# Swapping side chains on an antibody against a DUF6922 protein

The target is a DUF6922 domain-containing protein from the Parcubacteria group, and this sequence may be just one domain of it.

Target: MQKLPQIFKSILWAHDFDKCDPEKMKKTIIIQALSYGTLDHWNWIRSFYGDAEITNILSSVPMTEIRSKTRALIETIFNFNDWNYAPRGSK

The binder is an antibody Fv, with heavy and light chains.

Starting design: VH: DVQLQESGPSLVKPSQTLSLTCSVTGDSVTSEMVSWIRKFPGNRLEYMGYVLYNGNAHYNPSLKSRISITRDTSKNQYYLDLNSVTTEDTATYYCANDLQRYWGQGTLVTVSA VL: DIVLTQSPATLSVTPGNSVSLSCRASQSIYFNLHWYQQKSHESPRLLIKFASYLESGIPSRFSGSGSGTDFTLSINSVETEDFGMYFCQQGRTLHLTFGGGTKLEIK

The site centers on the target's helical stretch from W44 to S60, flanked by Q2, E23 and residues I77 to D82. All structures and outcomes here are computed from models of the interface, not measured.

Binder residues are labelled heavy or light and numbered sequentially along each chain. Each mutant is compared with the template, the best design so far.

## Light N32→K

Light N32, in CDR-L1, hydrogen bonds to the backbone of target F48 and Y49. Does lysine here cost us anything in binding?

Result: Yes, a great deal of predicted binding is lost.

The model cannot place the mutant reliably. Lysine is probably too long to serve backbone groups that a short amide reaches neatly.

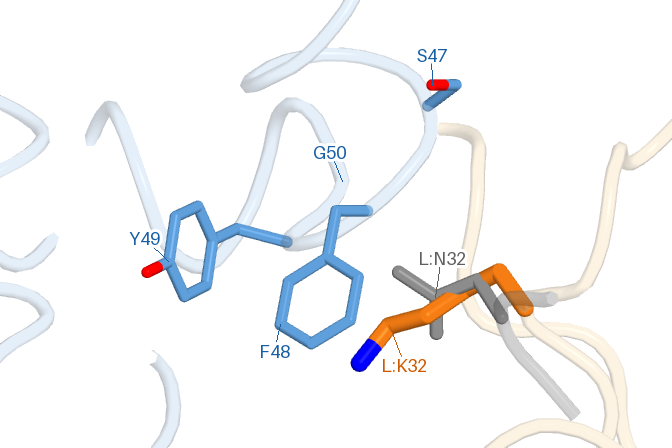
Light N32→K near target S47 to G50, with the old side chain gray, the new one orange and target residues blue. In every panel, a dashed line is a polar contact in that particular model; the text counts only contacts that most of the models share.

## Light R92→G

Light R92, in CDR-L3, lies against target R46 and S47, hydrogen bonds to the backbones of R46 and D51, and forms a salt bridge with D51. If it became glycine, would binding suffer?

Result: Yes, predicted binding suffers badly.

No trustworthy complex emerges. Losing the salt bridge and the long side chain likely outweighs any relief from repulsion by target R46.

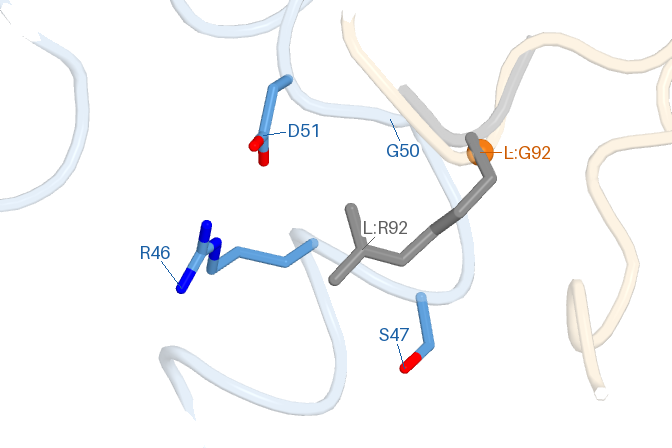
Light R92→G beside target R46, S47, G50 and D51.

## Heavy Y50→S

Heavy Y50, in CDR-H2, rests against target A52. In which direction does serine push binding?

Result: Downward, in the prediction.

The mutant's placement is uncertain. Serine presumably leaves a gap where the ring meets the alanine's methyl group.

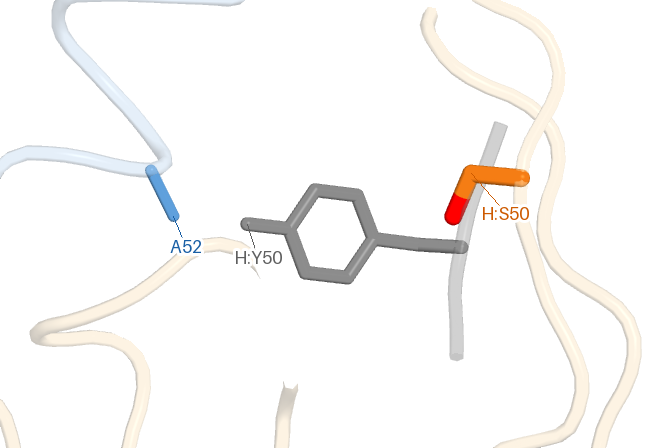
Heavy Y50→S with target A52.

## Light G91→V

Light G91, in CDR-L3, only grazes target Y49, G50 and D51. Would valine hurt how this binder sticks?

Result: Yes, it's predicted to hurt a lot.

The model finds no convincing arrangement. A branched side chain may crowd the loop or disfavor a backbone shape that glycine allows.

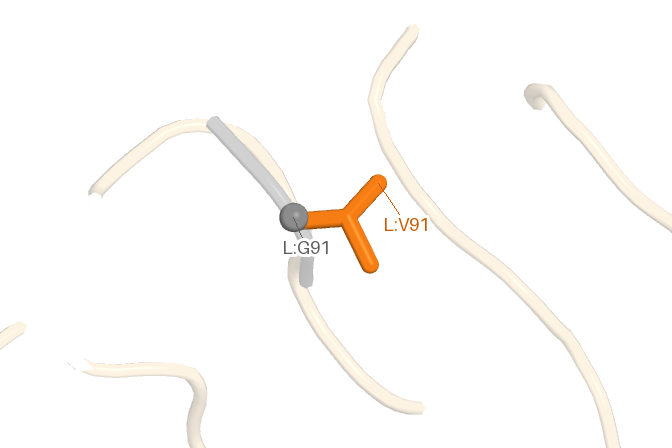
Light G91→V laid onto the template's pose, with no target residue close enough to draw.

## Light I29→A

Light I29, in CDR-L1, makes only glancing contact with target S47. Does trimming it to alanine cost us anything?

Result: No cost; predicted binding holds about level.

Alanine brushes S47 too, and light F31 picks up contact with target F48. The isoleucine seems to contribute little, but without a gain the template stays as it is.

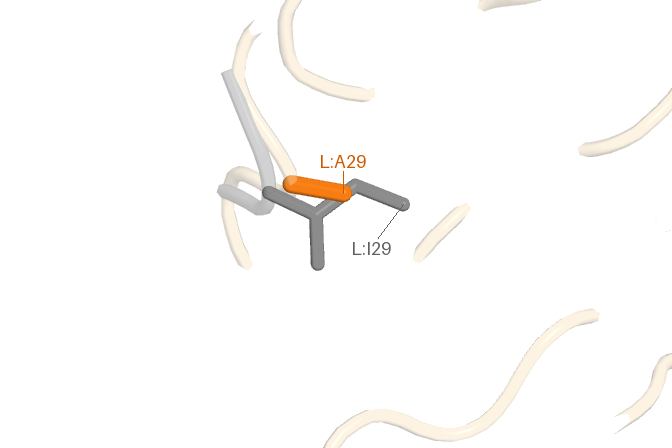
Light I29→A, with no target residue near enough to show.

## Light N32→F

We return to light N32 and its hydrogen bonds to the target's F48 and Y49 backbone. If it became phenylalanine, would binding suffer?

Result: Yes, modelled binding falls sharply.

The docking becomes unreliable. The ring cannot make those hydrogen bonds and, like lysine, is bigger than asparagine, suggesting a tight polar spot.

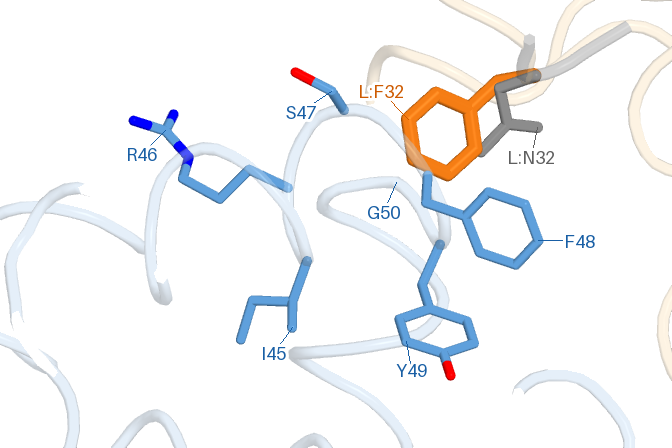
Light N32→F overlaid on the template's pose, near target I45 to G50.

## Light F31→I

Light F31, in CDR-L1, leans on target Q2. In which direction does isoleucine push binding?

Result: Upward, by prediction, and this mutant becomes the template.

Isoleucine touches both Q2 and target F48, while neighboring light Y30 gains a hydrogen bond to Q2. The smaller hydrophobic side chain probably fits between these target residues more comfortably.

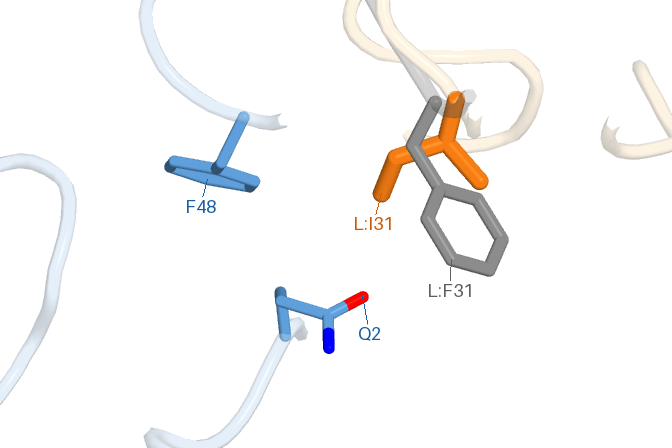
Light F31→I with target Q2 and F48.

## Light R92→E

Light R92 pairs with target D51 but also sits near the positive target R46. Would reversing its charge with glutamate hurt how the binder sticks?

Result: Yes, it's expected to hurt severely.

The model settles on no dependable pose. Glutamate could in principle attract R46, but it gives up the salt bridge and likely repels D51.

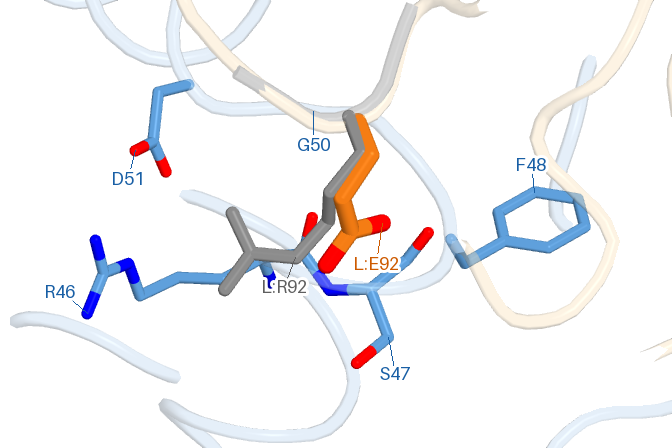
Light R92→E set onto the template's pose, beside target R46, S47, F48, G50 and D51.

## Heavy N56→R

Heavy N56, in CDR-H2, touches and hydrogen bonds to target D82. Does arginine cost us anything here?

Result: No, it gains predicted binding, and the swap joins the template.

Arginine keeps the contact and forms a salt bridge with D82. Giving that exposed acid a positive partner in place of a neutral one is the likely benefit.

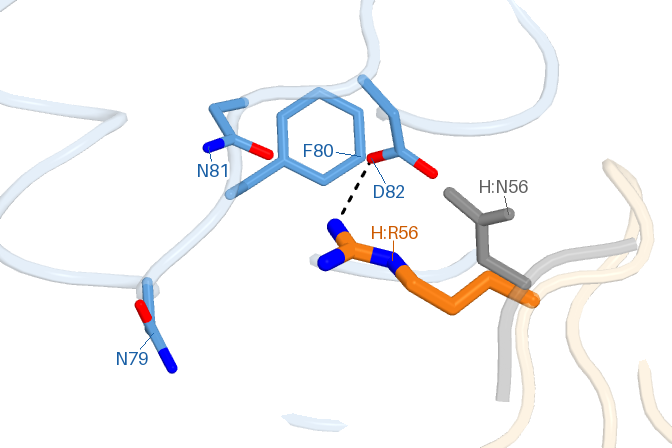
Heavy N56→R near target N79, F80, N81 and D82.

## Light T93→G

Light T93, in CDR-L3, just skims target D51 and A52. If it became glycine, would binding suffer?

Result: No, predicted binding actually improves, and we keep the swap.

Glycine skims the same residues, so the contacts don't explain the gain. Extra backbone freedom may help the loop settle.

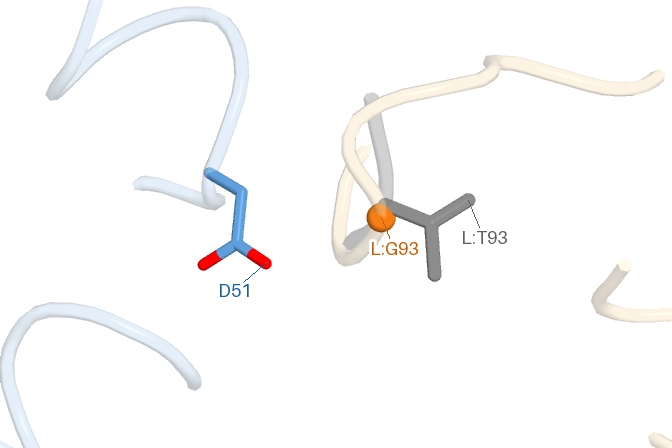
Light T93→G next to target D51.

## Heavy Y50→I

Heavy Y50 still presses its ring against target A52. In which direction does isoleucine push binding?

Result: Steeply downward, according to the model.

Isoleucine makes no lasting contact with the target, and heavy L52, Y53 and N54 all lose interactions with target S59. Since serine also fares worse, the ring's size and shape seem to matter, perhaps by positioning CDR-H2.

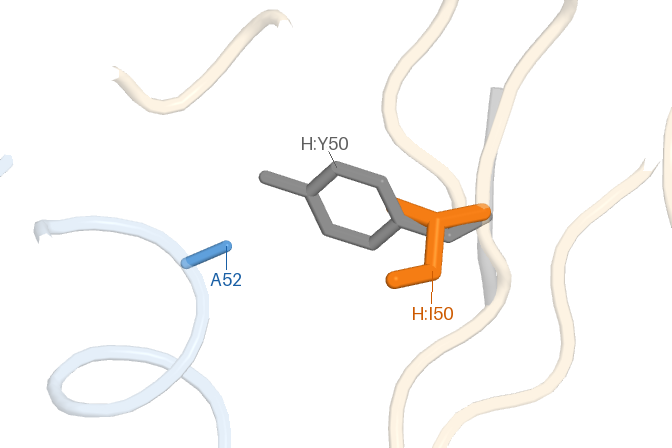
Heavy Y50→I with target A52.

## Light R92→S

Light R92 lies along target R46 and S47 and holds D51 through both backbone and charge. Would a small, neutral serine hurt binding?

Result: Yes, the predicted damage is large.

Only the backbone hydrogen bond to D51 survives. As with glycine and glutamate, the missing salt bridge and lost packing are the likely causes.

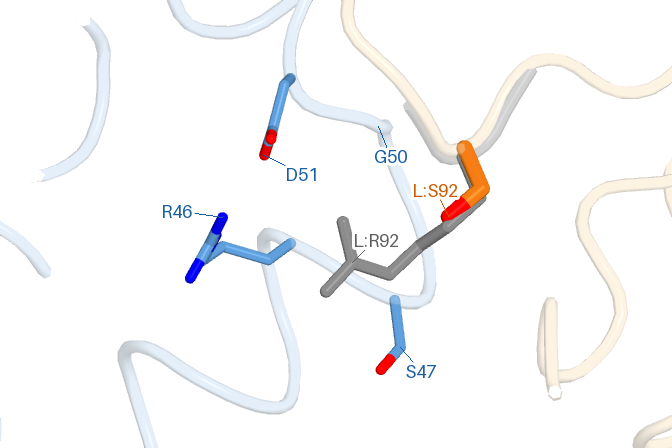
Light R92→S beside target R46, S47, G50 and D51.

## Light G91→H

Light G91 sits at the fringe of contact with target Y49, G50 and D51. Does histidine cost us anything?

Result: Yes, much of the predicted binding is lost.

Histidine hydrogen bonds to the Y49 backbone, and other contacts appear, including a salt bridge from heavy R101 to target E23. But light Y30 loses its contacts with target Q2 and F48, and light I31 loses Q2. Taken with valine, this suggests that added bulk here disturbs the surrounding fit.

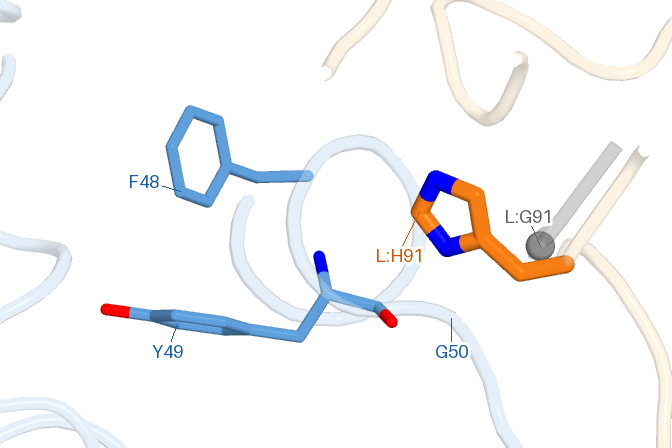
Light G91→H near target F48, Y49 and G50.

## Light Y53→T + light L94→F

Light Y53, in CDR-L2, covers target M1 and Q2 and hydrogen bonds to the Q2 backbone. Light L94, in CDR-L3, touches target D51. If they became threonine and phenylalanine, would binding suffer?

Result: No, computed binding improves, and both swaps enter the template.

Light T53 hydrogen bonds to Q2, and light F94 reaches target F78 while keeping D51. Light S52 gains a hydrogen bond to Q2 as light Y30 loses its own. Light G93 bonds backbone to backbone with target A52, and light K49 fits against target E23. The aromatic contact and the rearranged bonds could each help, so neither swap gets the credit alone.

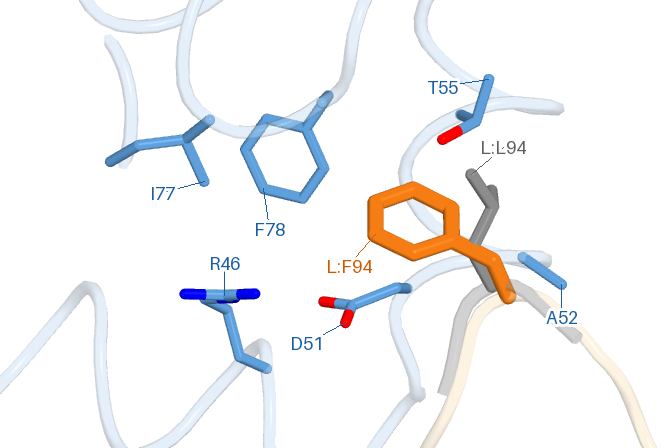
Light L94→F among target R46, D51, A52, T55, I77 and F78.

## Heavy L52→Q + light K49→D

Heavy L52, in CDR-H2, nestles against target T55, N56 and S59. Light K49, a framework residue, forms a salt bridge with target E23. In which direction do glutamine and aspartate together push binding?

Result: Far downward, in the prediction.

The model gives no credible complex. Aspartate may repel E23, and glutamine may pack less well against the helix; either or both could be responsible.

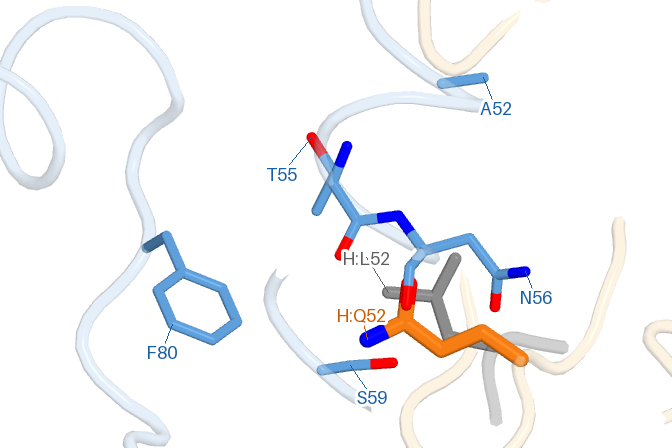
Heavy L52→Q placed on the template's pose, near target A52, T55, N56, S59 and F80.

## Light F50→Y

Light F50, in CDR-L2, contacts target Q2, E23 and F48. Would tyrosine hurt how the binder sticks?

Result: No, the model shows no real effect, and the template keeps phenylalanine.

Tyrosine retains those contacts and adds a hydrogen bond to Q2 involving backbone. The ring common to both probably does the work.

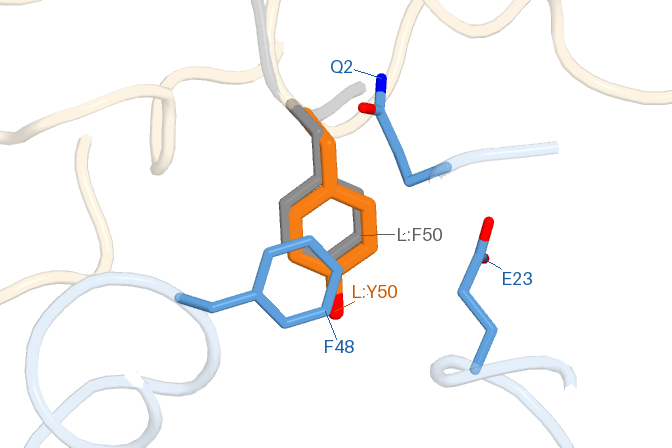
Light F50→Y with target Q2, E23 and F48.

## Heavy N54→Q + light R92→D

Heavy N54, in CDR-H2, touches target S59 and hydrogen bonds to both S59 and D82. Light R92 still bridges to target D51 alongside R46 and S47. Do glutamine and aspartate cost us anything?

Result: Yes, predicted binding drops heavily.

The mutant cannot be placed with confidence. Earlier swaps suggest that losing light R92 could account for this, leaving the glutamine's effect unknown.

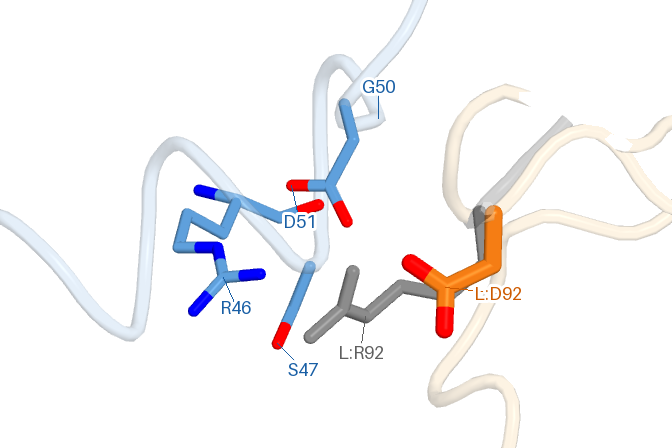
Light R92→D laid over the template's pose, beside target R46, S47, G50 and D51.

## The best design

The best design carries heavy N56→R and light F31→I + Y53→T + T93→G + L94→F. It is predicted to bind far better than the start, with a confidently modelled interface.

Sequence: VH: DVQLQESGPSLVKPSQTLSLTCSVTGDSVTSEMVSWIRKFPGNRLEYMGYVLYNGRAHYNPSLKSRISITRDTSKNQYYLDLNSVTTEDTATYYCANDLQRYWGQGTLVTVSA VL: DIVLTQSPATLSVTPGNSVSLSCRASQSIYINLHWYQQKSHESPRLLIKFASTLESGIPSRFSGSGSGTDFTLSINSVETEDFGMYFCQQGRGFHLTFGGGTKLEIK

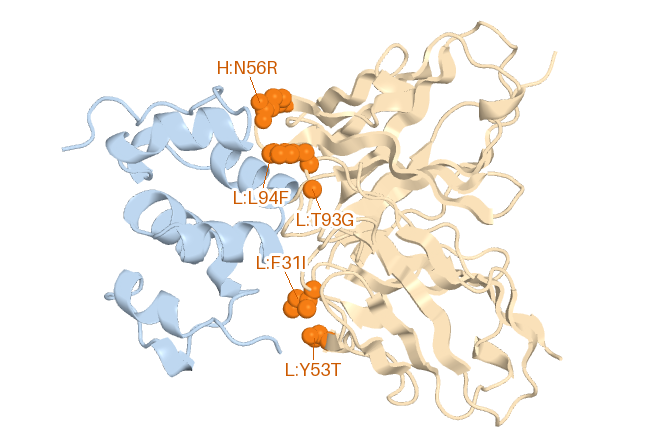
The whole complex, with the target pale blue, the binder pale orange and the side chains that differ from the start as orange spheres.

## What this target wants

The predictions favor positive partners for the target's acids: arginine at light 92 for D51, and arginine at heavy 56 for D82. Lysine at light 49 serves target E23 similarly, though it is only swapped as part of a pair.

Around target S47 to Y49, they favor asparagine at light 32 for backbone hydrogen bonds, with isoleucine at light 31 and an aromatic ring at light 50 against F48. Tyrosine at heavy 50 suits target A52 and seems to support heavy L52, Y53 and N54 along the helix.

In CDR-L3, glycine is favored at light 91 and 93. Phenylalanine at light 94, reaching target F78, and threonine at light 53, bonding to target Q2, are favored as a pair.

The models argue against bulk at light 32 or 91, small or acidic residues at light 92, and trading the heavy 50 ring for serine or isoleucine. A new hydrogen bond alone is no promise of better predicted binding, so check what happens to the neighbors.